Nanobody design against a bacterial cupin type-2 domain-containing protein

Target sequence: MDPKHGNLFADVPVGAPDEIFQPLLERKGLKIERIISNGQASPPGFWYDSPQDEWVMVVSGSAGIECEGDTAPRVMRPGDWLHVPAHCRHRVAWTDGGEPTVWLAVHCDAA

Starting nanobody (VHH) sequence: QVQLQESGGGLVQPGGSLRLSCAASGTDEKMYKMGWYRQAPGKERELVASIRYYGAIAYAESVEGRFTISRDNVKNTLYLQMNSLKPEDTAMYYCRDSTYGSWGQGTQVTVSS

The site on the cupin combined strand residues, including F21, P23, E26, K31, E33 and H107, with loops carrying D18, E19, much of P43 to Q52, and R89. The binder's CDR1 lay around target F21, CDR2 ran along target F46 to S50, and CDR3 reached target D18, with framework residues meeting target P43, F46 and R89. Numbering is sequential along each chain and follows no antibody scheme.

The structures and binding outcomes described here were all computed, and none was measured. Each mutant was made from and compared with the working design, meaning the best sequence up to that point.

1. R52K changed a CDR2 arginine that rested against target F21. The mutant ranked higher and became the working design. The lysine lay against target Y48, so the slimmer side chain may have fitted better beside these aromatic rings while keeping the positive charge.

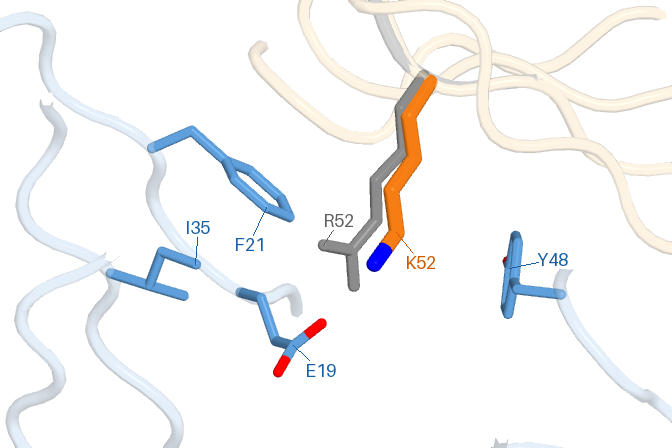
R52K near target E19, F21, I35 and Y48, with the old side chain in gray, the new one in orange and target residues in blue. Dashes in these pictures mark polar contacts in a single prediction; some don't hold up in repeat predictions, and the text doesn't count them.

2. A58M lengthened a CDR2 alanine that touched target F46 and Y48. The calculation strongly disfavored it, and A58 stayed. The binder could no longer be placed reliably on the target, probably because the space against those rings had room for a methyl group and little more.

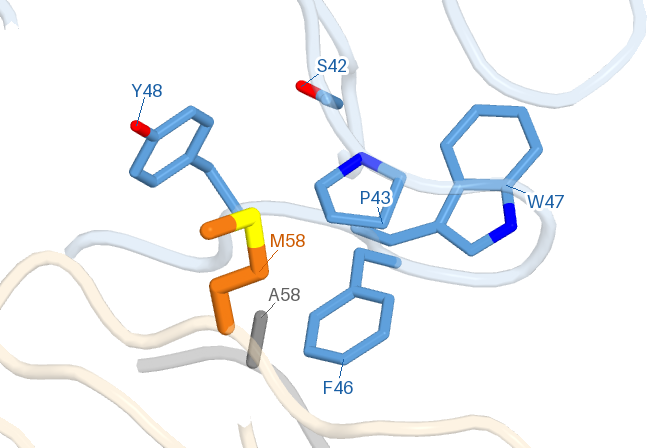
A58M with target S42, P43, F46, W47 and Y48.

3. S98Y put an aromatic ring in CDR3, where serine had contacted target D18. This was expected to hurt binding badly and was dropped. No dependable model of the complex emerged. Tyrosine may simply have been too large to sit next to that acidic loop.

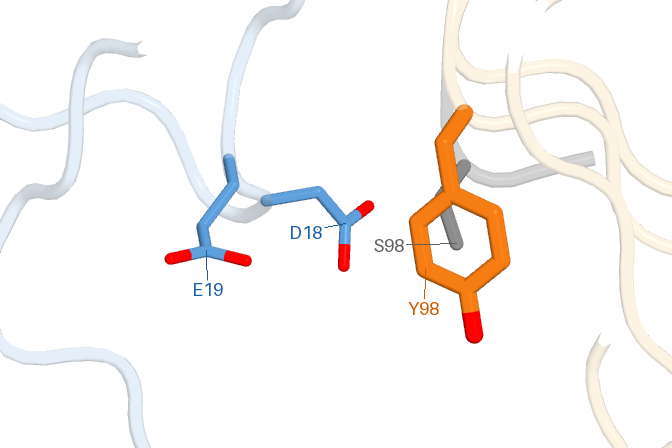
S98Y beside target D18 and E19.

4. Y32H/G55A altered a CDR1 tyrosine lying against target F21 and P23, along with a CDR2 glycine that grazed target D49, S50 and P51. The pair ranked lower and was not kept. H32 retained both contacts and added a hydrogen bond to target K31, while binder Y53 reached target E26. Those gains do not explain the result. Alanine might have strained a turn that needed glycine, but neither replacement was tested alone.

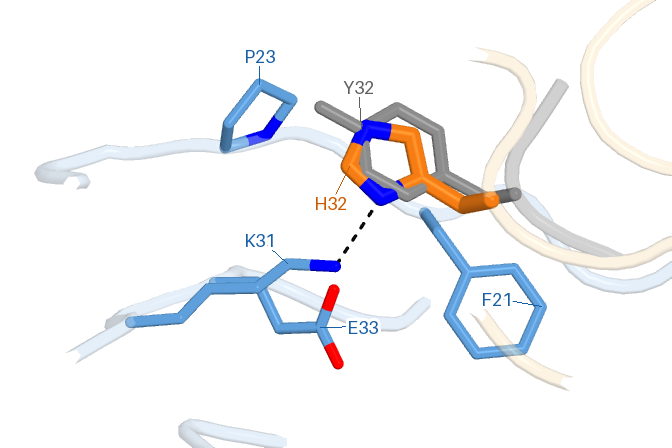
Y32H with target F21, P23, K31 and E33.

5. A58Y/Y59I replaced the alanine facing target F46 and Y48 and the neighboring tyrosine, which only skimmed target G45 and F46. The combination was computed to be highly unfavorable and was discarded. Its binding geometry was uncertain. Crowding at position 58 would agree with A58M, although this pair could not separate the two effects.

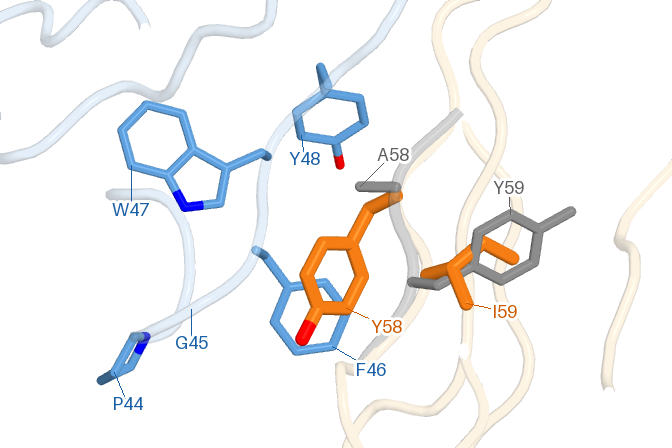
A58Y/Y59I laid onto the earlier design's pose, with target P44, G45, F46, W47 and Y48.

6. Y59I alone changed that same CDR2 tyrosine at the fringe of target G45 and F46. It ranked far lower, so Y59 remained. Isoleucine made only faint contact with target F46 and W47, which hardly accounts for so large a loss. One possibility is that the beta-branched side chain disturbed the support of the binder's own CDR2 strand.

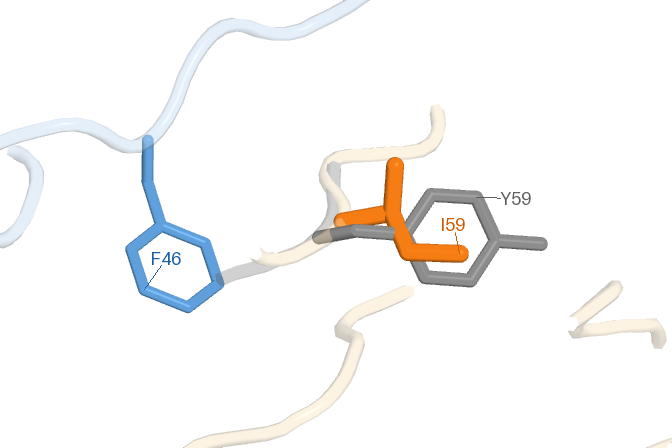
Y59I next to target F46.

7. Y32L exchanged the ring against target F21 and P23 for an aliphatic side chain. The ranking was essentially unchanged, and the working design kept tyrosine. Leucine touched the same residues, suggesting that this nonpolar patch did not require an aromatic partner at position 32.

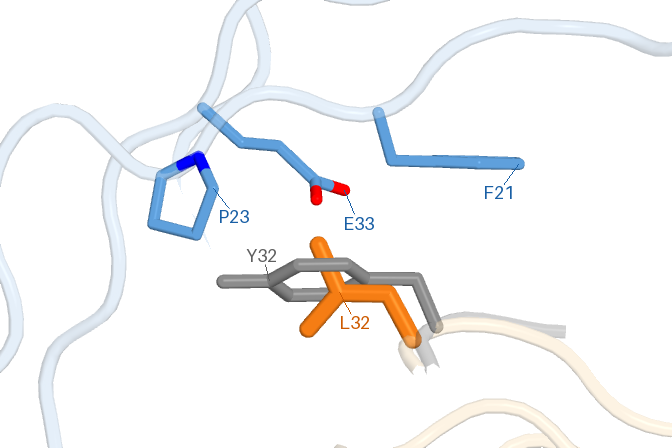
Y32L with target F21, P23 and E33.

8. Y32V/A58F shortened the side chain over target F21 and P23 and enlarged the one facing target F46 and Y48. The mutant was heavily disfavored and set aside, with no trustworthy bound arrangement to inspect. Valine may have contributed, but the result again fitted a shortage of room at position 58.

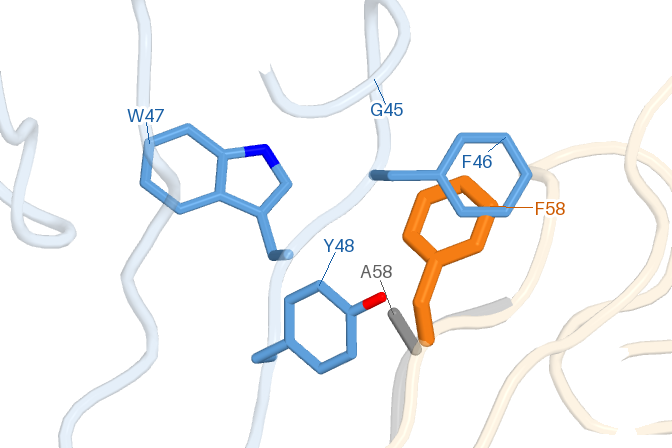
A58F laid onto the earlier design's pose, with target G45, F46, W47 and Y48.

9. Y32Q put a flexible amide in place of the tyrosine against target F21 and P23. This was expected to help, and it joined the working design. Glutamine kept both contacts and hydrogen-bonded to target K31, although binder K33 lost its salt bridge to target E19. Combining packing with a polar tip plausibly suited this spot. Y32H/G55A had also bonded to K31, however, so that bond alone did not guarantee a gain.

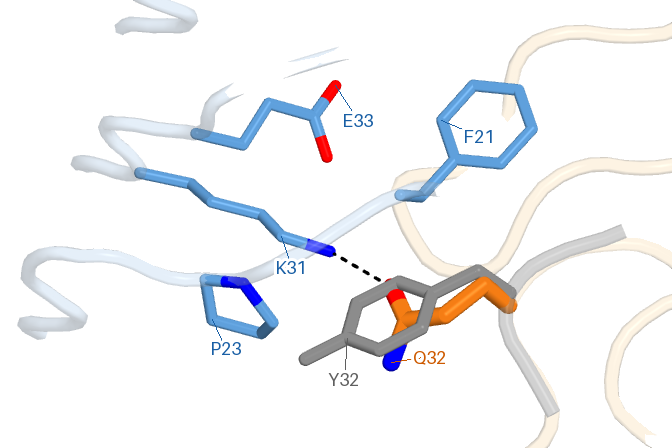
Y32Q with target F21, P23, K31 and E33.

10. Y59S removed the ring that brushed target G45, F46 and W47. The calculation disfavored it, and tyrosine was retained. Serine stayed just as peripheral, while binder Y54 traded its contact with target H107 for one with target E26. That shift several residues away suggests that Y59 helped position CDR2.

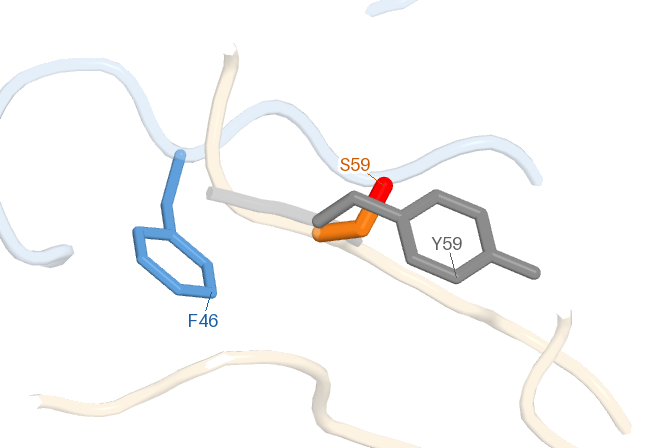
Y59S next to target F46.

11. S98H introduced an imidazole where serine met target D18. It ranked lower and was not carried forward. Histidine hydrogen-bonded to D18, and binder K33 regained its salt bridge to target E19. Binder Y54 left target H107 and bonded to target E26. Given the S98Y result, bulk here may have displaced the binder at a cost the new bonds could not repay.

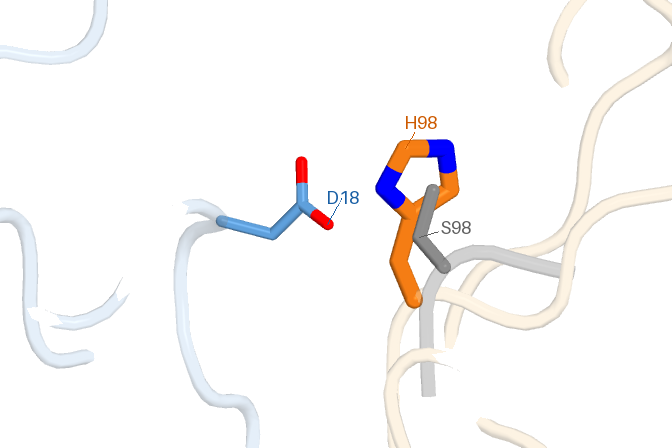
S98H beside target D18.

12. Y54Q replaced the CDR2 tyrosine that leaned on target H107. The change was computed to be favorable and was adopted. Glutamine preserved that contact and added a hydrogen bond to the histidine. A narrower, flexible amide probably matched this polar part of the site better than a phenol ring did.

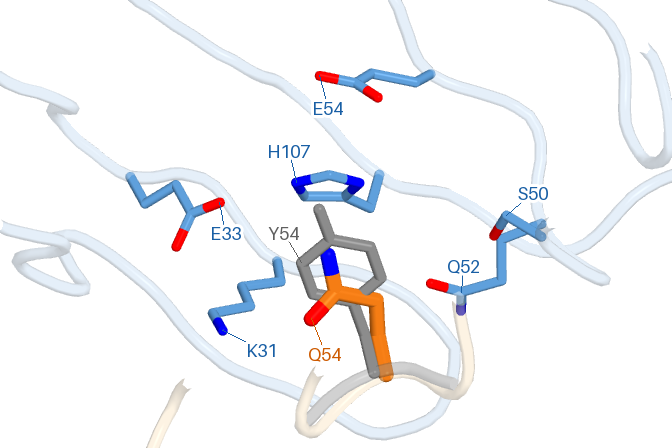
Y54Q among target K31, E33, S50, Q52, E54 and H107.

13. A56W placed an indole where a CDR2 alanine touched target S50. The mutant ranked much lower, and A56 stayed. The prediction failed to settle on a reliable complex. Because neighboring binder I57 made a backbone-to-backbone hydrogen bond with target D49, the chains ran close here, and tryptophan likely forced them apart.

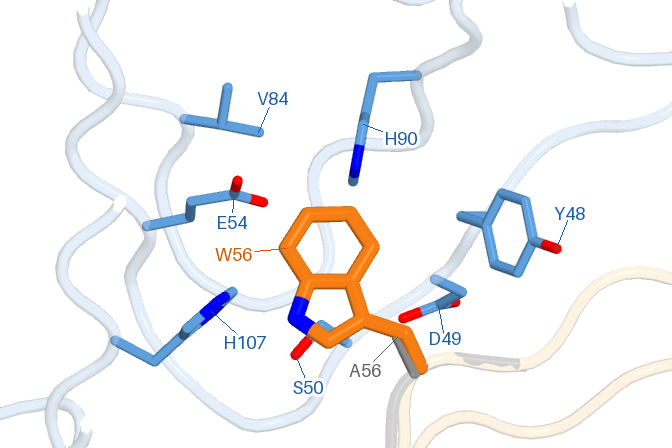
A56W laid onto the earlier design's pose, with target residues including Y48, D49, S50 and H107.

14. G101N added a side chain to a CDR3 glycine that scarcely reached target D18. It made no appreciable difference to the ranking and was left out. Asparagine contacted target P17, while target D18 gained a salt bridge with binder K33, packing with binder R96 and a hydrogen bond with binder S98. The cost of stripping water from these polar groups may have offset the additions.

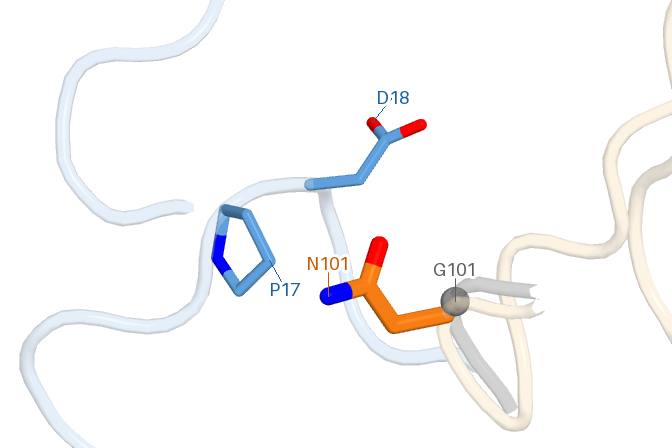
G101N with target P17 and D18.

15. S98T added a methyl group to the serine, which was then only in light contact with target D18. The calculation was indifferent, so serine remained. Threonine sat against D18. Together with the histidine and tyrosine results, this suggested that the position tolerated a small increase in size but not a ring.

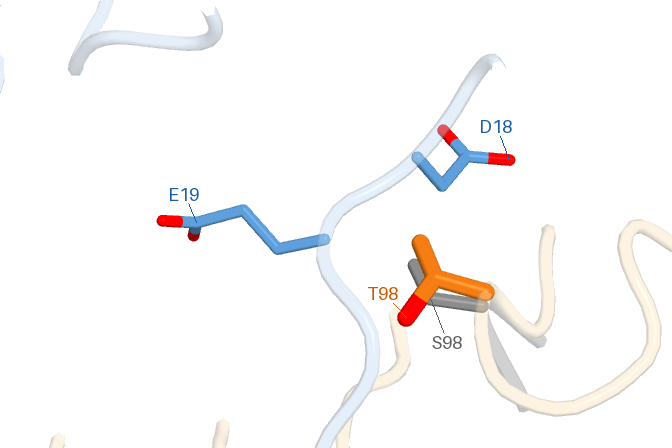
S98T beside target D18 and E19.

16. S50N/Q54T changed two CDR2 residues: S50 touched and hydrogen-bonded to target Y48, and Q54 did the same with target H107. The calculation favored the pair, which became the working design. N50 kept both interactions with Y48, and T54 lay against target K31 and H107 without the hydrogen bond. Binder Y53 gained contact with target P23 and a hydrogen bond to target E33. Binder Q32 left target P23 and K31 and bonded to the backbone of target F21. The benefit may have come from this wider resettling of the loops, and it cannot be assigned to either replacement alone.

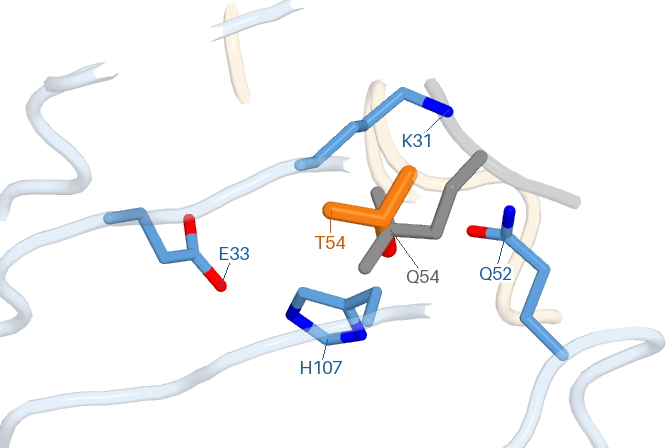
Q54T with target K31, E33, Q52 and H107.

17. Q32F/Y59M replaced the glutamine that contacted target F21 and bonded to its backbone, plus the tyrosine at the edge of target G45, F46 and W47. The mutant ranked about level and was not adopted. F32 covered target F21 and P23, M59 remained peripheral, and binder T54 lost contact with target K31. Nonpolar packing may have made up for the lost hydrogen bond, and methionine may have stood in for tyrosine, though opposing effects could also have cancelled.

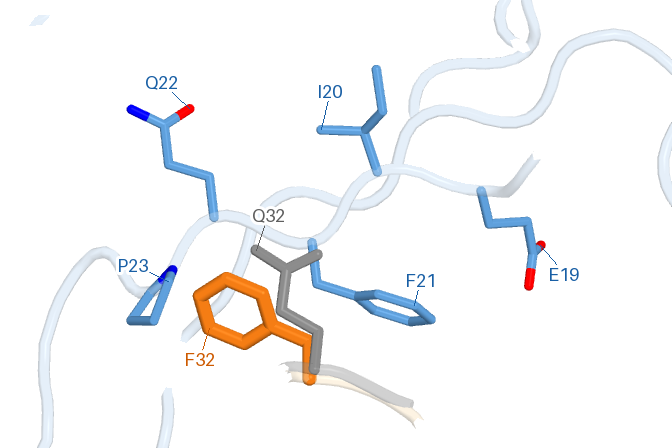
Q32F alongside target E19, I20, F21, Q22 and P23.

18. K33G removed the CDR1 side chain lying against target F21. This was expected to hurt, and lysine was kept. Glycine made no lasting target contact, binder N50 lost its packing against target Y48, and binder Y53 switched from target E33 to E26. Binder E61 picked up target G45. The lysine's long hydrocarbon stem probably both covered F21 and steadied the nearby contacts.

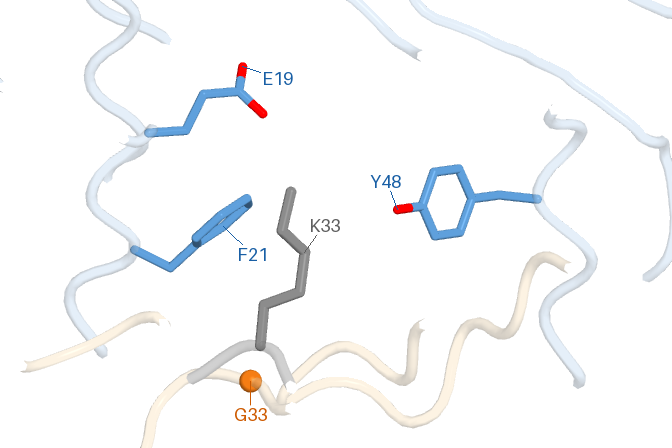
K33G with target E19, F21 and Y48.

The best design overall came from mutant 16 and carried Y32Q/S50N/R52K/Y54T relative to the start. It ranked far higher than the starting nanobody, and its interface was predicted with confidence.

Final sequence: QVQLQESGGGLVQPGGSLRLSCAASGTDEKMQKMGWYRQAPGKERELVANIKYTGAIAYAESVEGRFTISRDNVKNTLYLQMNSLKPEDTAMYYCRDSTYGSWGQGTQVTVSS

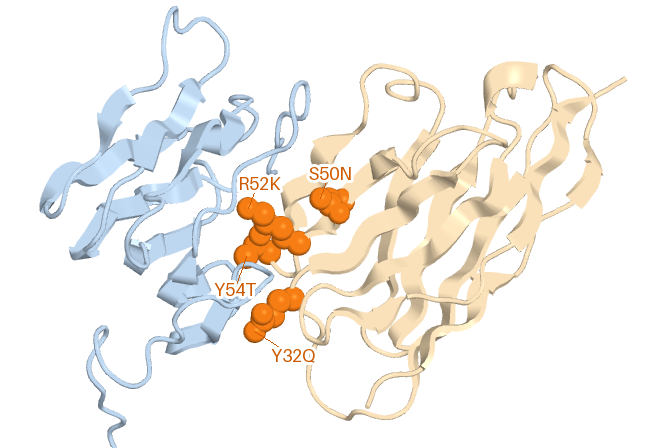
The final complex, with the target in pale blue, the binder in pale orange and side chains that differ from the start as orange spheres.

The predictions favored a binder that fitted closely around target F21, F46 and Y48. Binder Q32, K33, K52 and Y53 gathered around F21, binder N50, K52 and A58 met Y48, and framework L47 and A60 covered F46. Binder I57 paired with the backbone of target D49, while binder K30, E64 and R96 formed salt bridges with target E26, R89 and D18, respectively, though none of those four binder positions was varied.

The preferred side chains were lysine at binder positions 33 and 52, and compact polar residues at 50 and 54, best as the asparagine and threonine pair. Glutamine was favored at 32, where nonpolar alternatives also appeared tolerable. Position 59 was safest as tyrosine despite its slight contact, with methionine a possible substitute. The calculations argued against bulk at 56 and 58, rings at 98, isoleucine or serine at 59, and glycine at 33, and they gave no reward for simply adding contacts around target D18.